Interviewer: The target is 2-vinyl bacteriochlorophyllide hydratase from Rhodobacter capsulatus: MPNSPQNPSRKALYTEEERARRDATPWTLVQAILAPLQFLAFGVSLVLVVRFLFTGEGYEAATISILIKTLLLYTIMVTGAIWEKVVFGQYLFAPAFFWEDVFSFGVIALHTAYLWALFTGQPDNMQMFIALAAYATYVINAGQFLWKLRQARLQAASEDAGTLVMERGTR

The starting design is a 70-residue minibinder: QPARPYPPMGKEAIVWAATLTVLTQGGLPGDAPDPDESFDDWAERIVERAETDDEFADGLYAFARHIARQ

Predicted complex (target, then binder):
């Protein structure tokens, strides 16, 4: 009878009809393939940008990698908006992904600022710092993943010294 | 309640999303990797789980979308 206890978004991201559309549309496969390509492009580009900033070498390789990453991002944003329309009936700000869409404008703006810096001939280090800013959420995500992995290893070692079964505070 | 069978493109999408989650997060929720399991056997098992657990499938797609839009 009543709604979910506290937070409606905890109940489900999709209605049954929305799941059916998600599972049937080729746009879901497009998004699923583009995601690892974007992550790979980010990883390669991050290494090349950091290498340039520390050594002064490889400006062209770093620049090309950022351009590829930016092209992928714009492709992902366009195809993702189409996907959102097919699944939820609106191009942007479906309730399930409202905040992701809000943050995506920041990501787009930073990648676009990189292009502005490149094509207006701004200093090379400035170009690369804008690229790093654009990559910040990936860097934060990578750091959080490594932190979670470290904490899980430390917790497993502690539990091996006693009992493996932990109260509700264990993950 | 009947399982939700996926069309071939939906099965591929699930596998891509699950693979991304393993690569970036080191695993899937509630799934211990079997060391003798081939990729094909793993993929088949993950699709079967997605067919019977809507929250698992919803989470895979949500995470893949999150990663893609960085």
């Amino acid at each position: 009878m009543p709604n979910s206890p506290q937070n409606p978004s905890r109940k489900a991201l999709y209605t049954e009809e929305e799941r059916a559309r998600r599972d049937a549309t080729p746009w879901t496969l497009v998004q699923a393939i583009l995601a690892p390509l974007q992550f790979l492009a980010f990883g390669v580009s991050l290494v090349l940008v950091v290498r340039f900033l520390f050594t002064g070498e490889g400006y062209e390789a770093a620049t090309i990698s950022i351009l590829i990453k930016t092209l992928l991002l714009y492709t992902i944003m366009v195809t993702g908006a189409i996907w959102e329309k097919v699944v939820f009936g609106q191009y942007l700000f479906a309730p399930a992904f409202f905040w992701e869409d809000v943050f995506s404008f920041g990501v787009i703006a930073l990648h676009t600022a990189y292009l502005w810096a490149l094509f207006t001939g701004q200093p090379d280090n400035m170009q690369m710092f804008i690229a790093l800013a654009a990559y910040a959420t990936y860097v934060i995500n990578a750091g959080q993943f490594l932190w979670k992995l470290r904490q899980a290893r430390l917790q497993a070692a502690s539990e091996d010294a006693g009992t493996l079964v932990m109260e509700r505070g264990t993950r | 309640q009947p399982a939700r069978p996926y069309p071939p493109m939906g099965k591929e999408a699930i596998v891509w999303a699950a693979t991304l989650t393993v690569l970036t997060q080191g695993g899937l929720p509630g799934d211990a990797p079997d060391p003798d399991e081939s990729f094909d056997d793993w993929a088949e098992r993950i699709v079967e789980r997605a067919e019977t657990d809507d929250e698992f499938a919803d989470g895979l797609y949500a995470f893949a979308r999150h990663i893609a839009r960085q």

Where does it sit?

Designer: Binder helix 1 lies along a largely nonpolar target stretch from P26 to F39. Helix 3 runs from target R19 and R22 toward target E84, D101 and Y138, while the binder's opening loop rests on target D23. All structures and binding outcomes here are computed, not measured.

Interviewer: What does M9->D + Q25->D do?

Designer: Binder M9, in helix 1, rests against target P26 and L29, and loop residue Q25 grazes target F145 and K148. Predicted affinity is slightly higher, making this variant the baseline. D9 keeps only L29, while D25 meets target L146 and forms a salt bridge with target R150. Binder L28 and P29 gain contacts nearby, so a better-seated loop may help, though neither substitution is isolated.

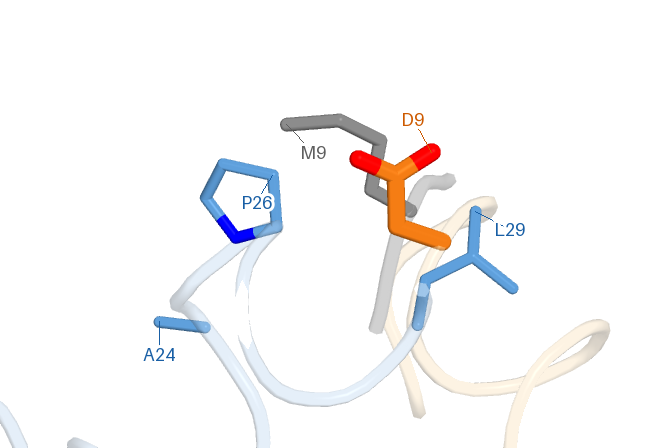
M9->D beside target A24, P26 and L29, with the old side chain gray, the new one orange and target residues blue. Each close-up shows one of several predicted models, with close polar atoms joined by dashes; only those that persist from model to model count as bonds in the text.

Interviewer: And L23->W + P29->R?

Designer: L23, in helix 1, brushes target F39, and loop residue P29 lies against target R150 and L154. The pair ranks far lower. Neither new side chain can be placed reliably, so contacts cannot explain the drop. Possibly the arginine is repelled by this positive patch, or the tryptophan is too bulky.

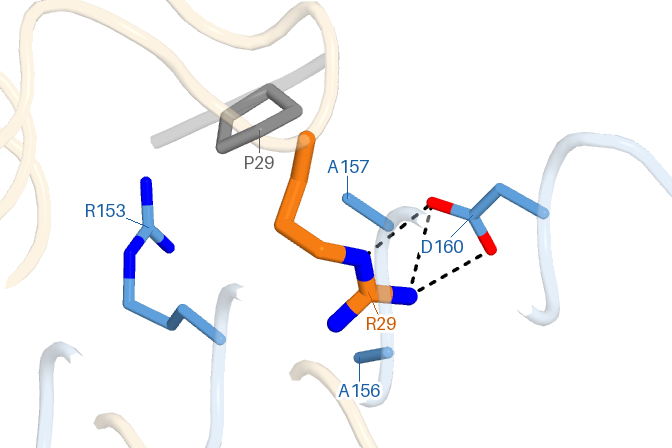
P29->R near target R153, A156, A157 and D160, with the old binder laid onto the new pose.

Interviewer: How about W16->I + H66->N?

Designer: W16, in helix 1, covers target A32, I33 and P36. H66, in helix 3, hydrogen-bonds to target E100 and the N141 backbone, and touches target F145. The calculation disfavors this variant. I16 misses I33, and N66 retains only F145. Both smaller side chains seem to lack reach, and either could be responsible.

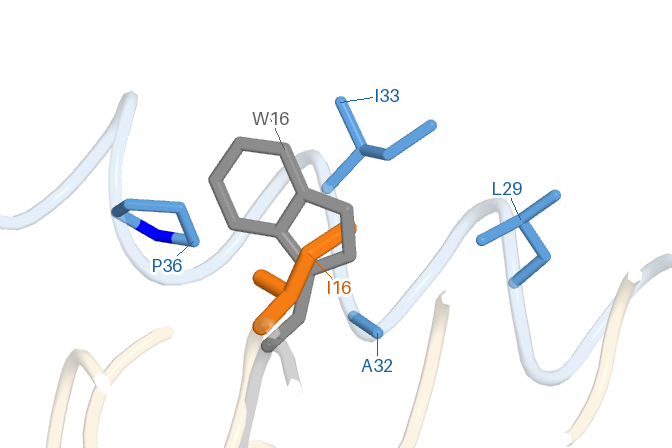
W16->I with target L29, A32, I33 and P36.

Interviewer: What happens with T24->L?

Designer: T24, in helix 1, sits against target F39. Predicted affinity is essentially unchanged, so the baseline stays. Leucine meets the same ring, but binder L20 loses target A35 and F39 while contacts form near the binder's N-terminus. These shifts may cancel.

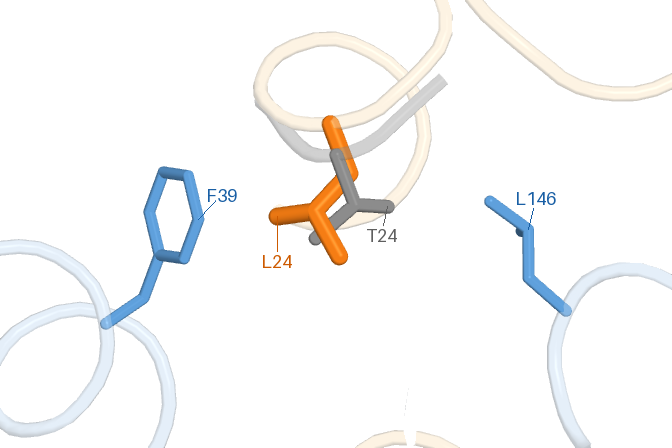
T24->L with target F39 and L146.

Interviewer: And E55->W + Q70->W?

Designer: E55, in helix 3, skims target S9 and R10. Terminal Q70 touches target Y138 and hydrogen-bonds to target N141 and, through its backbone, K69. This pair is predicted to destabilize the complex. W55 spreads over target R10 to A12, and W70 adds target E100, F103 and V107. However, the N141 hydrogen bond disappears, as do binder D25's contacts, which may outweigh the added packing.

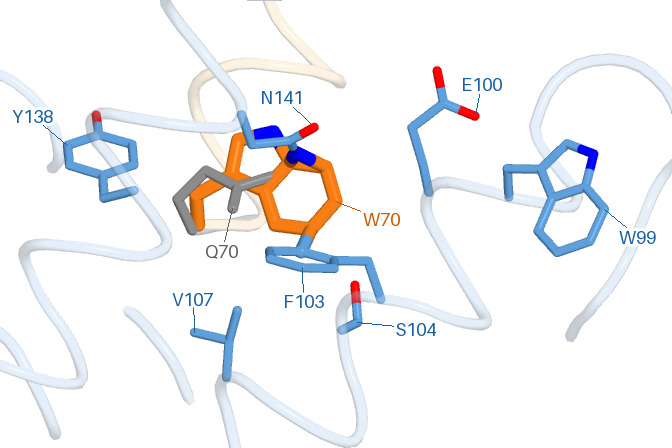
Q70->W among target E100, F103, V107, Y138 and N141.

Interviewer: What about D9->Q + T24->M + L60->E?

Designer: D9 touches target L29, T24 touches target F39, and L60, in helix 3, only just reaches target R153. Predicted affinity is far lower. Q9 keeps L29, M24 leaves F39 for target A142 and L146, and E60 forms salt bridges with target R150 and R153. Binder A13 and W16 also change partners, suggesting that helix 1 is displaced. The cost cannot be assigned to one substitution.

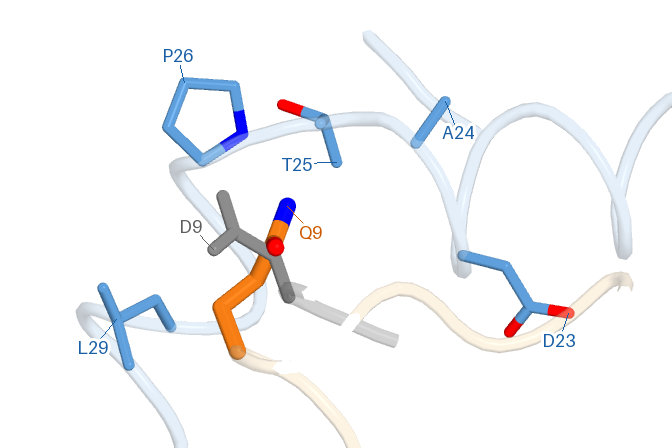
D9->Q with target D23, A24, T25, P26 and L29.

Interviewer: How does Y6->L fare?

Designer: Y6, in the opening loop, leans on target D23. The calculation favors leucine, and it joins the baseline. L6 still touches D23, and binder P7 now does too. The smaller side chain plausibly lets the loop settle closer.

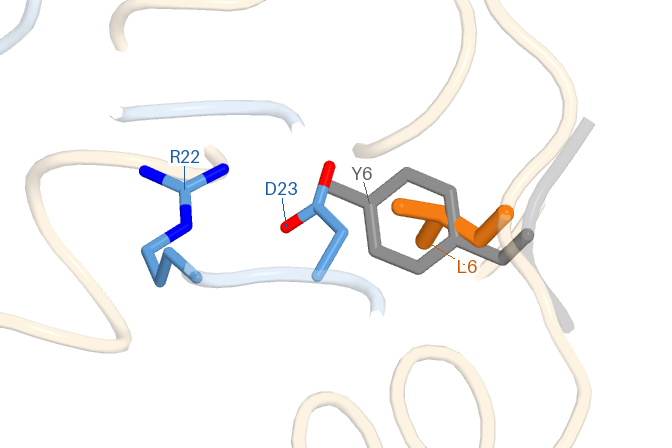
Y6->L with target R22 and D23.

Interviewer: And W16->I + L28->P + E55->D?

Designer: W16 spans target A32, I33 and P36, loop residue L28 lies along target R150 and R153, and E55 grazes target K11. This variant ranks lower. I16 again loses I33, and P28 hardly reaches R153, although D55 gains a hydrogen bond to target Q6 and a salt bridge to target R10. Both variants containing I16 are disfavored, which suggests the broad tryptophan ring matters without proving it.

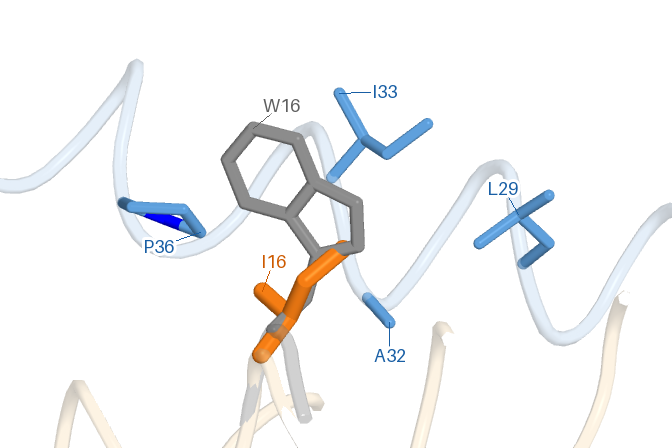
W16->I beside target L29, A32, I33 and P36.

Interviewer: What does A57->R do?

Designer: A57, in helix 3, makes marginal contact with target R22. The ranking hardly moves, and alanine stays. Arginine forms a salt bridge with target D23 but also approaches target R19 and R22, so repulsion probably offsets attraction.

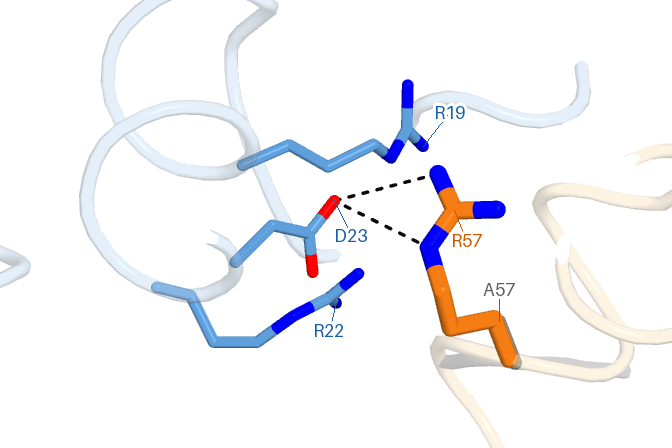
A57->R with target R19, R22 and D23.

Interviewer: And G59->L?

Designer: G59, also in helix 3, brushes target F145 and L149. The calculation has no real preference, so the baseline holds. Leucine finds no consistent target partner, and its extra nonpolar surface apparently goes unused.

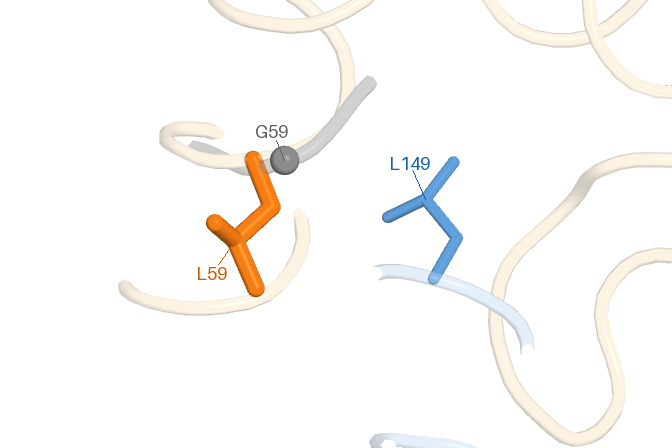
G59->L near target L149.

Interviewer: What about R69->F?

Designer: R69, late in helix 3, touches target M77, forms a salt bridge with target D101 and hydrogen-bonds to target S104. Predicted affinity is slightly lower. Phenylalanine fits against target I76, M77, G80 and S104, with a backbone hydrogen bond to S104. The D101 bridge is gone, though, and binder R65 and H66 lose target E100. The packing seems to repay most, but not all, of the polar loss.

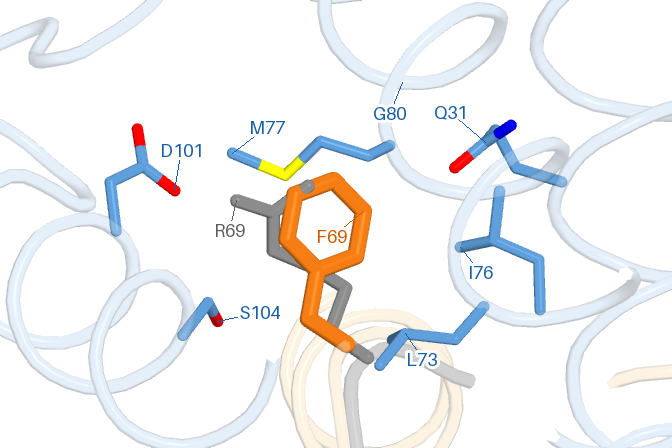
R69->F among target I76, M77, G80, D101 and S104.

Interviewer: How does E12->L + L28->E + A62->F compare?

Designer: E12, in helix 1, touches target L29, and L28 rests on target R150 and R153. A62, in helix 3, skims target F97 and F145. The variant ranks about level and is not kept. L12 retains L29, E28 retains only R153, and F62 reaches target Q6, L13, F97, E100 and F145. Salt bridges from binder D31 to target R153 and binder R65 to target E100 vanish, perhaps balancing the ring's gains.

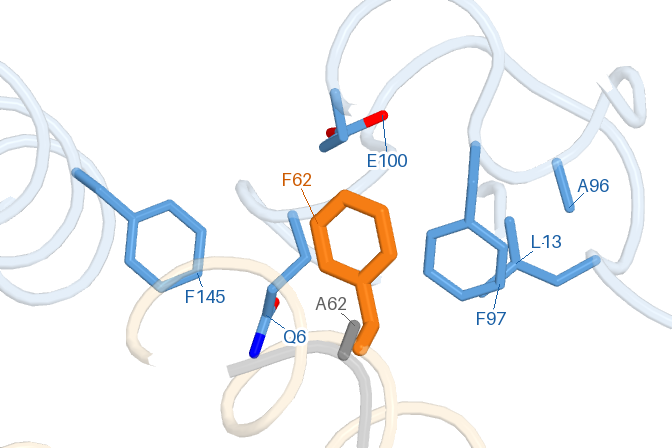
A62->F among target Q6, L13, F97, E100 and F145.

Interviewer: And A57->E + F63->I + A68->M?

Designer: All are in helix 3. A57 grazes target R22, and F63 covers target F145, L146 and L149. A68 nestles against target A35 and I76, its backbone hydrogen-bonded to target Q38. Together they are predicted to destabilize the complex. E57 pairs with R22 but nears the acidic target D23, I63 loses L146, and M68 adds target Q31. Repulsion, thinner packing at 63 or crowding at 68 could each contribute.

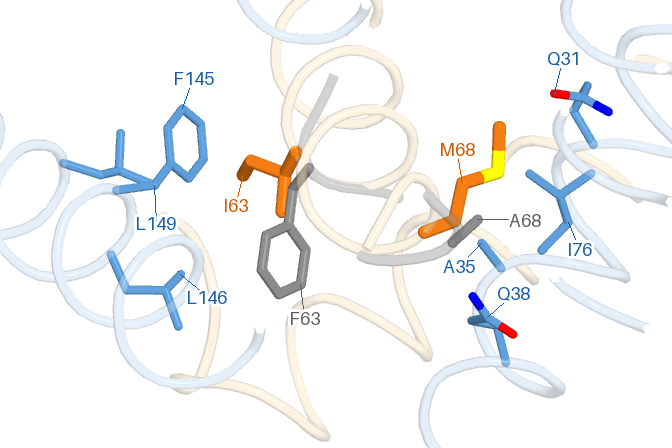
A68->M and F63->I with target Q31, A35, Q38, I76, F145, L146 and L149.

Interviewer: What happens with A3->K + T24->V + G59->D?

Designer: A3, in the opening loop, has no regular target contact. T24 touches target F39, and G59 lightly meets target F145 and L149. Predicted affinity is higher, and all three enter the baseline. K3 remains unengaged and V24 keeps F39. D59 touches target P5 and L149 and forms salt bridges with target R10 and R153. An acid between two arginines is the likeliest explanation, consistent with leucine doing nothing there, but the other substitutions may contribute.

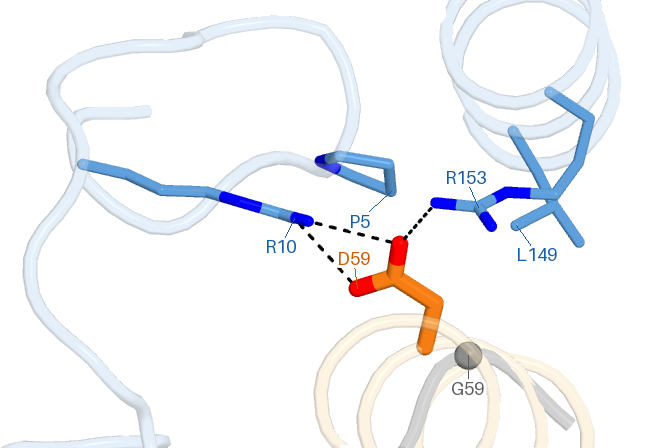
G59->D with target P5, R10, L149 and R153.

Interviewer: And E12->I + D25->V + H66->R?

Designer: E12 touches target L29, D25 engages target L146 and R150, and H66 contacts target E100, N141 and F145. Predicted affinity is about the same, leaving the baseline in place. I12 keeps L29, and V25 keeps L146 without the R150 salt bridge. R66 forms a salt bridge with E100 while holding N141 and F145. One bridge may replace the other, or neither may matter much.

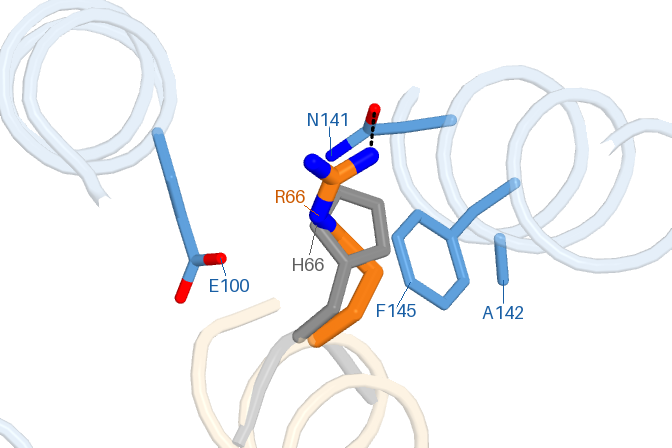
H66->R with target E100, N141, A142 and F145.

Interviewer: Which design ranks highest overall?

Designer: The one carrying A3->K + Y6->L + M9->D + T24->V + Q25->D + G59->D. It ranks far higher than the start, with a confidently predicted interface: QPKRPLPPDGKEAIVWAATLTVLVDGGLPGDAPDPDESFDDWAERIVERAETDDEFADDLYAFARHIARQ

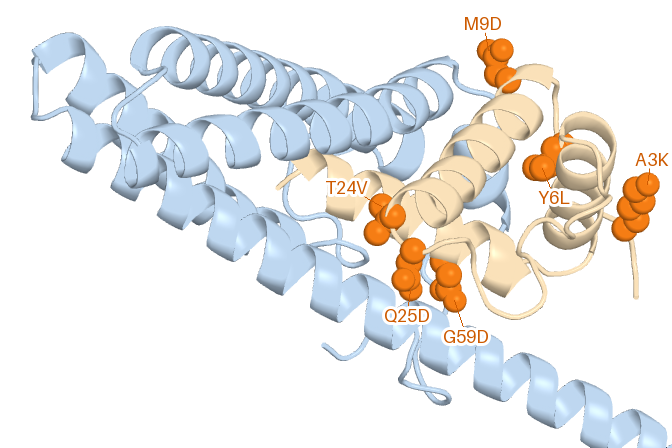
The whole complex, with the target pale blue, the binder pale orange and side chains that differ from the start as orange spheres.

Interviewer: What does this target want from a binder?

Designer: The predictions favor a nonpolar helix 1 face, with binder A13, a broad W16, L20 and a modest side chain at 24 following target T28 to F39. In the opening loop, they prefer leucine to tyrosine at 6.

On helix 3, they favor acids at 54, 58 and 59 facing target R19, R22, R10 and R153, and F63 against target F145, L146 and L149. Binder R65 and R69 complement the target's acidic E84, E100 and D101, alongside a hydrogen-bond donor at 66 long enough to reach E100. Binder Q70 bonds to target N141, and the loop from 25 to 29 lies along target L146 to L154.

The calculations argue against trading those helix 3 and terminal polar contacts for aromatic bulk, and show no gain from arginine at 57, amid mixed charges. Shrinking W16 or F63, charging L60, and combining bulk at 23 with arginine at 29 also look unfavorable, though that evidence comes only from combined substitutions.